The target is a bacterial methylmalonyl-CoA epimerase, an enzyme that interconverts the two epimers of methylmalonyl-CoA. Its binding site comprises a helix, a short loop and the strand that follows.

Target sequence: MLRLHHFGITAHSLEETIQWYSKNLGFTYDYTYEVEALKMKAAFMSLGEFRLEIFEVENAEPMPTYRNEVATNIQVRGLNHIALAVEDIETTVHTLKQQGIEFVTDLAEIPNSQGERYTFFKDNNGVLIELFQPNPSNDKGVT

The starting design, a 65-residue minibinder: MTKREKFLAELFKLFEDAYKNGLDDEEFDAKLKALLAKYGYDSKDDYYKALNAGYAHIRAKAAAQ

In silico complex, binder last:
Amino acid sequence: MLRLHHFGITAHSLEETIQWYSKNLGFTYDYTYEVEALKMKAAFMSLGEFRLEIFEVENAEPMPTYRNEVATNIQVRGLNHIALAVEDIETTVHTLKQQGIEFVTDLAEIPNSQGERYTFFKDNNGVLIELFQPNPSNDKGVT
Amino acid sequence: MTKREKFLAELFKLFEDAYKNGLDDEEFDAKLKALLAKYGYDSKDDYYKALNAGYAHIRAKAAAQ
Repeated sequence: MLRLHHFGITAHSLEETIQWYSKNLGFTYDYTYEVEALKMKAAFMSLGEFRLEIFEVENAEPMPTYRNEVATNIQVRGLNHIALAVEDIETTVHTLKQQGIEFVTDLAEIPNSQGERYTFFKDNNGVLIELFQPNPSNDKGVT
Repeated sequence: MTKREKFLAELFKLFEDAYKNGLDDEEFDAKLKALLAKYGYDSKDDYYKALNAGYAHIRAKAAAQ
């Protein structure tokens, strides 16, 4: 049986990104590794059973500007964004704003979702991250 | 107290002070590196593991309040 394991990002700085995710999103550092043939260094971090893989490559191209906003990002096919579930989205937004995180959308409700709410911010590399407050009535895994 | 226990006490104090006072990232980074160097924990791996321990302490403290 397959299960979701991790997502990967390419960062401008491995060290700064490990620090950012530790401080702001509660990820824990697992380990670094290197692939000499690719001149690449990487780290894994964890949030519960889910992992983040961070790559650093010295000459990586900058992120295209269409990824700065949700509205332009959805116009390009492919992987779009990641989302983190929260129990109390208003409290989490308040906390992240106090940490200096700038949100790129207002808090809003998903149409036809029976009250599921979301907002977006960016990590230290410009990666779009969604905060998502599900409605427990829509939880399909409940036993 | 063991070397490790003394280190953790200073680490938690540093994280508590940073949390309370809103220490900027550059000042926090410098203080953490100085503390690690004091105890001979000079690797990047040591730095990242110290973040794990320090933020876990802060989360545990917040949960108790």

The binder meets the site with its second and third helices. All structures and outcomes here come from computational prediction, not from measurement. Each candidate is made from, and compared with, the parent sequence, meaning the best design so far.

## Candidate 1

With leucine in place of Asp25, histidine in place of Tyr47 and tyrosine in place of Asn52, the design is far less likely to bind, by the model. In the parent, Asp25 (helix 2) forms a salt bridge with target Lys23. On helix 3, Tyr47 hydrogen-bonds to target Gln19, and Asn52 to the backbone of target Tyr29. The candidate has no reliable pose, and the loss cannot be assigned to one change.

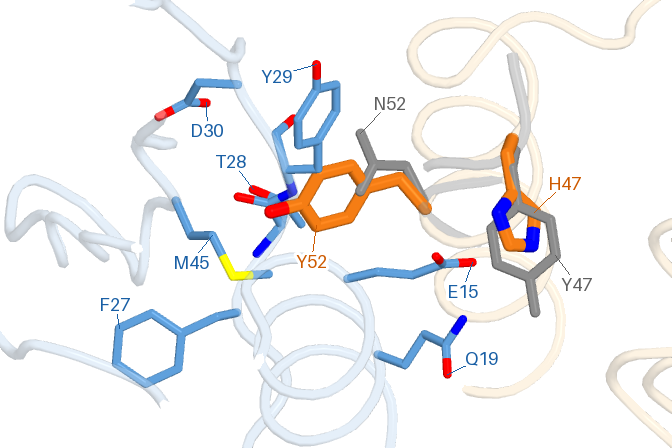
Tyr52 and His47, overlaid on the parent's pose near target Gln19, Thr28 and Tyr29, with old side chains gray, new ones orange and target residues blue. These views use one predicted model apiece and draw its polar contacts as dashes; the text follows the consensus of the predictions, so the two can differ.

## Candidate 2

Glutamate in place of Asp25, phenylalanine in place of Lys44 and arginine in place of Tyr48 are predicted to weaken binding greatly. The model finds no convincing placement. Tyr48, on helix 3, normally lies against target Glu15, Ile18 and Tyr29, a partly hydrophobic patch that may suit arginine poorly. The other changes could also contribute.

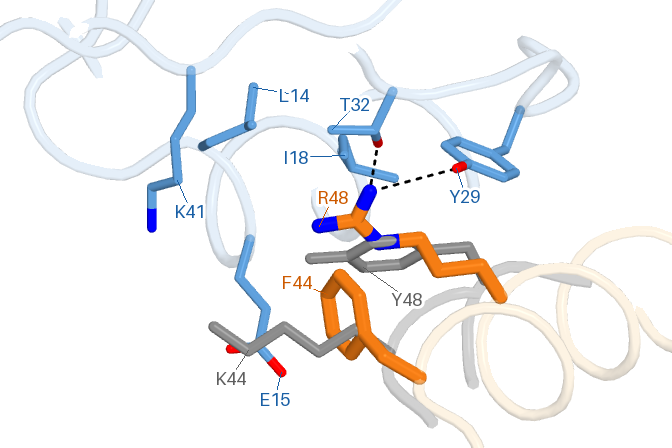
Arg48 and Phe44 with target Glu15, Ile18, Tyr29 and Lys41.

## Candidate 3

Serine in place of Asp29 is predicted to strengthen binding. The aspartate, on helix 2, sits near target Glu15, so a neutral serine, which only grazes the target, probably relieves repulsion. Binder Tyr47 shifts its packing from target Gln19 to Glu15, and Tyr48 reaches target Thr32. This becomes the parent sequence.

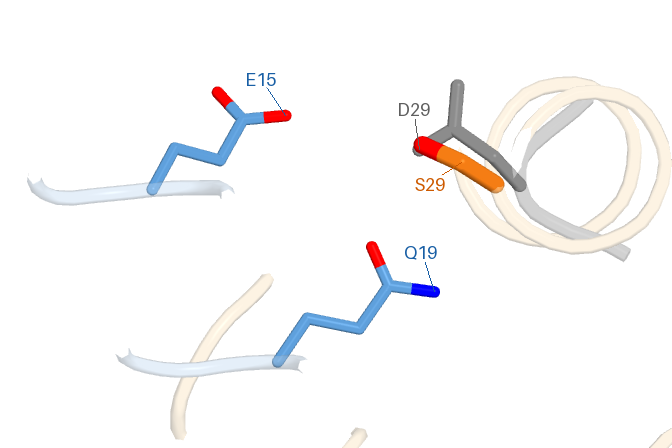
Serine in place of Asp29, beside target Glu15 and Gln19.

## Candidate 4

Methionine in place of Lys33 and isoleucine in place of Asn52 give what is expected to be a much weaker binder. No dependable pose emerges. Neither hydrophobic side chain can reproduce the old polar contact: the salt bridge from Lys33 (helix 2) to target Glu15, or the hydrogen bond from Asn52 to the target backbone.

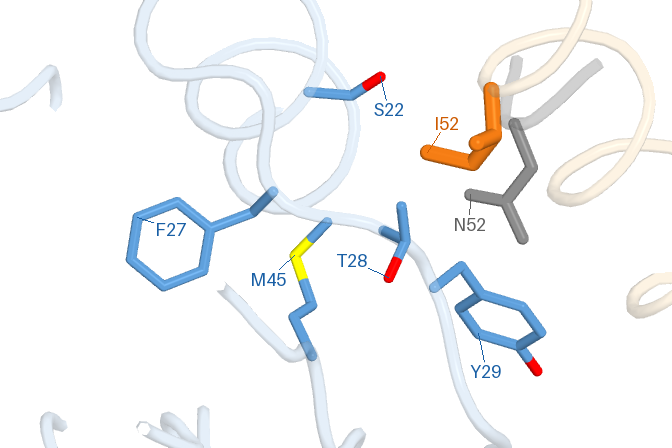
Isoleucine in place of Asn52, near target Thr28 and Tyr29.

## Candidate 5

Lysine in place of Glu26 and methionine in place of Ile58 make binding more likely, by the model. Neither position, on helices 2 and 3 respectively, touches the target consistently, and binder Tyr47 loses its hydrogen bond to target Gln19. The contacts do not explain the gain. Both changes are carried forward.

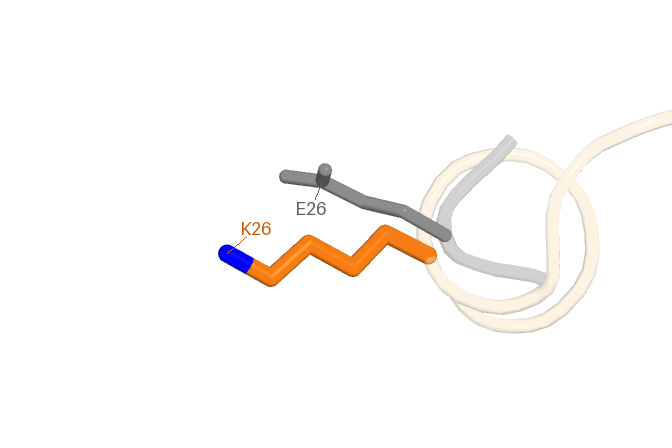
Lysine in place of Glu26, with no target residue close enough to draw.

## Candidate 6

Glutamate in place of both Asn52 and Arg59 is predicted to weaken binding severely. The binder's placement becomes uncertain. Arg59, late in helix 3, only brushes target Gly26 and Thr28 in the parent. Asn52 packs against target Thr28 and Tyr29, and this third replacement tried there suggests, without isolating it, that its small, neutral amide matters.

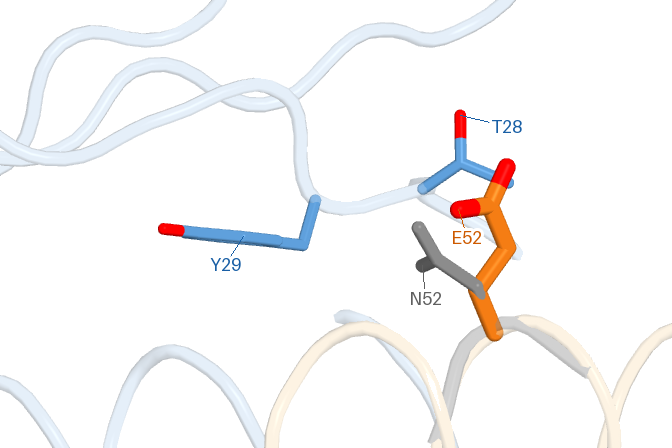
Glu52, overlaid on the parent's pose beside target Thr28 and Tyr29.

## Candidate 7

With leucine in place of Phe28 and phenylalanine in place of Leu51, the design is expected to be a stronger binder. Position 28 (helix 2) only skims target Gln19 either way. Phe51 (helix 3) keeps the packing against Gln19, perhaps helped by its broader face, and its backbone hydrogen-bonds to target Ser22. Binder Asp25 now packs against Gln19 too, while Lys26 and Lys44 gain salt bridges to target Glu16 and Glu34. This is the new parent.

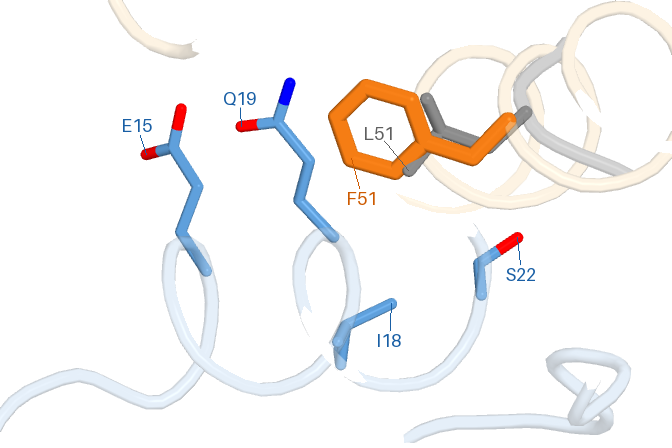
Phenylalanine in place of Leu51, with target Glu15, Ile18, Gln19 and Ser22.

## Candidate 8

Arginine in place of Lys26 leaves predicted binding about the same. Either positive side chain forms the salt bridge to target Glu16, which probably explains the tie. The parent keeps lysine.

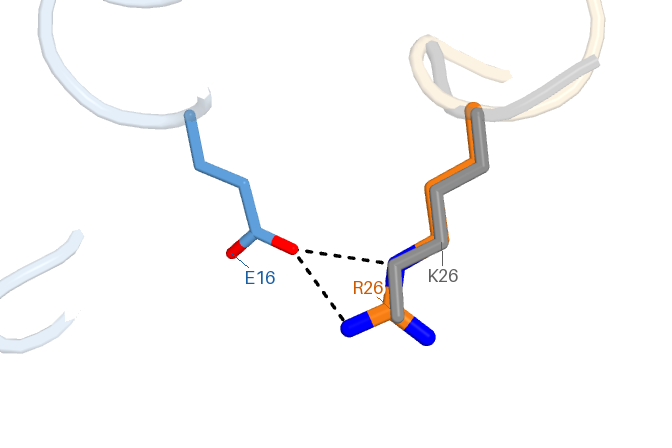
Arginine in place of Lys26, beside target Glu16.

## Candidate 9

Glutamine in place of Asp25 makes the design much less likely to bind, by the model. It still rests against target Gln19, but the hydrogen bond from its backbone to that residue and the salt bridge to target Lys23 disappear. Binder Lys26 also loses target Glu16. This single change suggests that aspartate's charge, short reach or both are important.

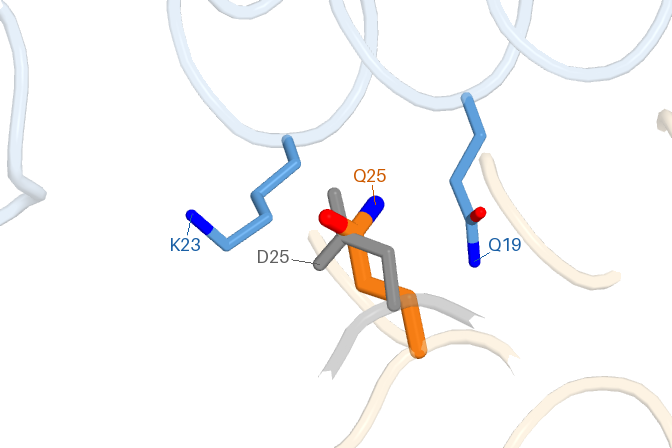
Glutamine in place of Asp25, with target Gln19 and Lys23.

## Candidate 10

Phenylalanine in place of Tyr19 and leucine in place of Phe51 are expected to yield a weaker binder. Position 19, on helix 1, gives up a faint contact with target Lys23. Leu51 still packs against target Gln19, but the hydrogen bond to target Ser22 is gone. The result fits a preference for phenylalanine at 51, though either change could be responsible.

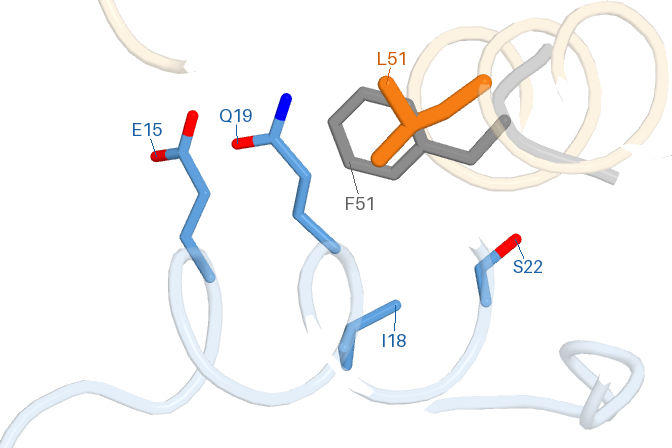
Leucine in place of Phe51, near target Gln19 and Ser22.

## Candidate 11

Lysine in place of Ala9, alanine in place of Leu11 and leucine in place of Tyr47 are predicted to strengthen binding. The first two, on helix 1, make no lasting target contact. Leu47 keeps the packing against target Glu15 but cannot hydrogen-bond to it as tyrosine does. Instead, binder Ser29 hydrogen-bonds to Glu15, and Lys44 moves its salt bridge there from target Glu34. The smaller leucine may make room for these partners. All three changes enter the parent sequence.

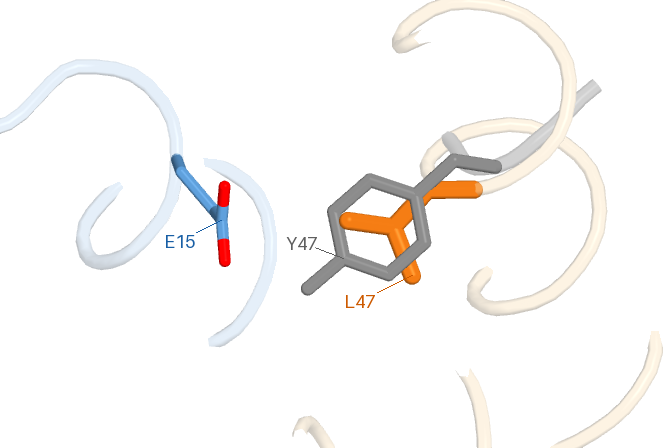
Leucine in place of Tyr47, against target Glu15.

## Candidate 12

With arginine in place of Lys33, phenylalanine in place of Tyr48 and isoleucine in place of Arg59, binding is far less likely, by the model. Arg33 preserves the salt bridge to target Glu15, but binder Lys44 loses its own. Phe48 no longer reaches target Thr32. Ile59 gives up arginine's hydrogen bond to the backbone of target Ser22 and most of its contact with Gly26. These losses may add up.

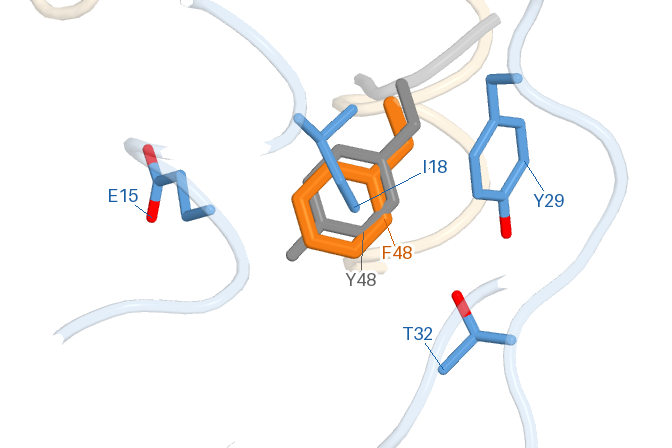
Phenylalanine in place of Tyr48, with target Glu15, Ile18, Tyr29 and Thr32.

## Candidate 13

A much weaker binder is expected from isoleucine in place of Lys44 and lysine in place of Tyr48. No pose is trustworthy. Isoleucine cannot form the salt bridge to target Glu15, and a flexible, charged lysine is probably a poor substitute for a ring against target Ile18 and Tyr29.

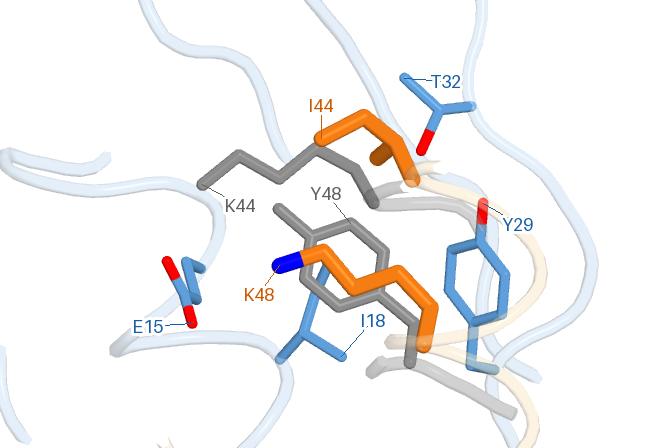
Lys48 and Ile44 with target Glu15, Ile18, Tyr29 and Thr32.

## Candidate 14

Tyrosine in place of Leu47, tryptophan in place of Tyr48 and serine in place of Arg59 are predicted to weaken binding sharply. The model cannot place this candidate with confidence. Two enlarged neighbours may crowd target Glu15, and serine probably falls short of the target Ser22 backbone. Earlier parents tolerate Tyr47, so it is unlikely to be the whole cause.

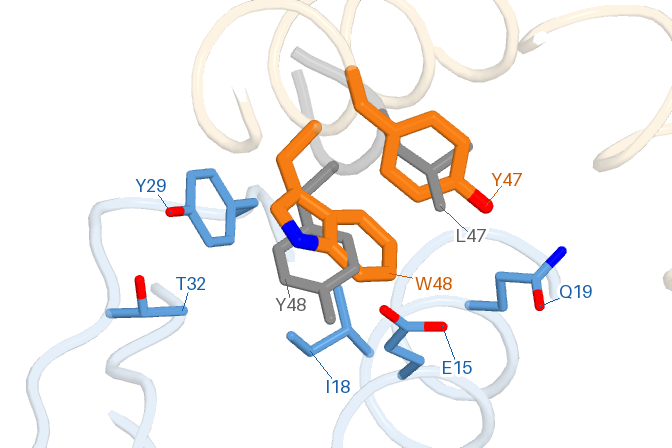
Trp48 and Tyr47 with target Glu15, Ile18, Gln19 and Tyr29.

## Candidate 15

Phenylalanine in place of Tyr48 and leucine in place of Phe51 leave the design less likely to bind, by the model. Phe48 keeps tyrosine's packing partners and adds target Leu14, Leu51 stays against target Gln19, and binder Asn52 gains hydrogen bonds to target Ser22 and the Phe27 backbone. However, binder Lys44 leaves target Glu15 and sits near the like-charged target Lys41, which may outweigh the added contacts.

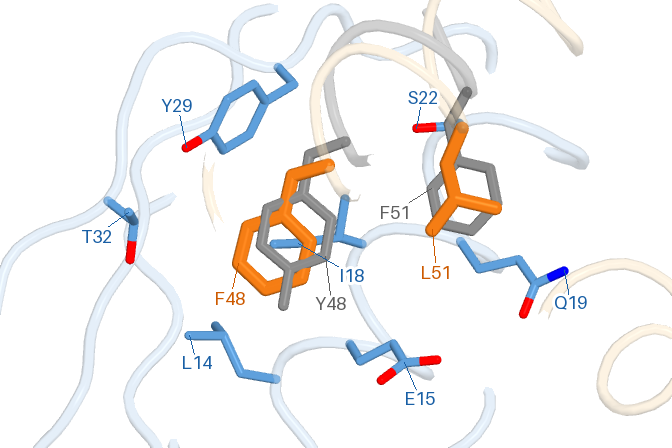
Phe48 and Leu51 with target Leu14, Glu15, Ile18, Gln19 and Tyr29.

## Candidate 16

Asparagine in place of Asp25, serine in place of Lys33 and isoleucine in place of Leu47 are predicted to weaken binding. Asn25 keeps its contacts with target Gln19 but trades the salt bridge to target Lys23 for a hydrogen bond. Ser33 loses target Glu15 and Ile47 scarcely meets it, although binder Phe51 now packs there. Losing two charge pairs is a plausible cause.

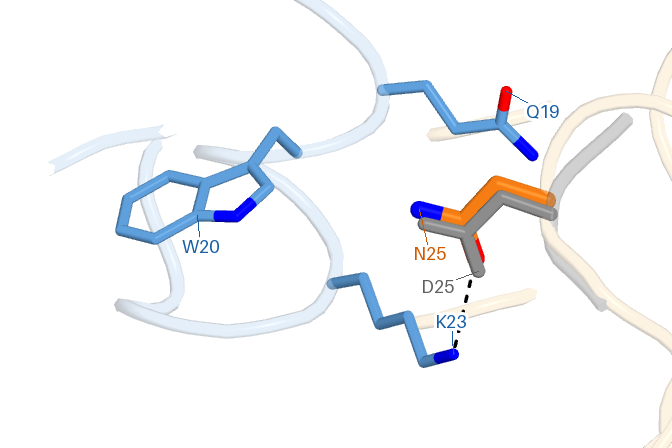
Asparagine in place of Asp25, with target Gln19, Trp20 and Lys23.

## What the target wants

The best design is candidate 11, which has a confidently modelled interface and is expected to be a far stronger binder than the starting design.

Final sequence: MTKREKFLKEAFKLFEDAYKNGLDDKELSAKLKALLAKYGYDSKDDLYKAFNAGYAHMRAKAAAQ

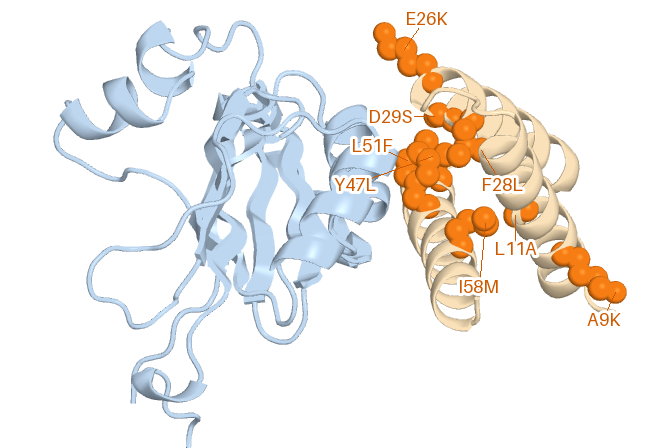
The final complex, with the target pale blue, the binder pale orange and side chains that differ from the start as orange spheres.

The predictions favor complementary charges along the target's helix. Target Glu15 is best served by positive side chains at binder positions 33 and 44, a small neutral serine at 29 and leucine packing at 47. Target Lys23 favors the short, negative Asp25.

Binder helix 3 carries most of the packing: Tyr48 against target Ile18 and Tyr29, Phe51 against Gln19, and Tyr55 across Gln19, Ser22 and Lys23. Binder Asp45 and Lys49 also meet target Tyr29, while Asn52 and Arg59 supply hydrogen bonds to the target backbone.

The predictions argue against a negative charge at 29 and against removing the one at 25. They also discourage replacing Tyr48, Phe51, Asn52 or Arg59, or losing the positive charges at 33 and 44, although that evidence comes from combined changes.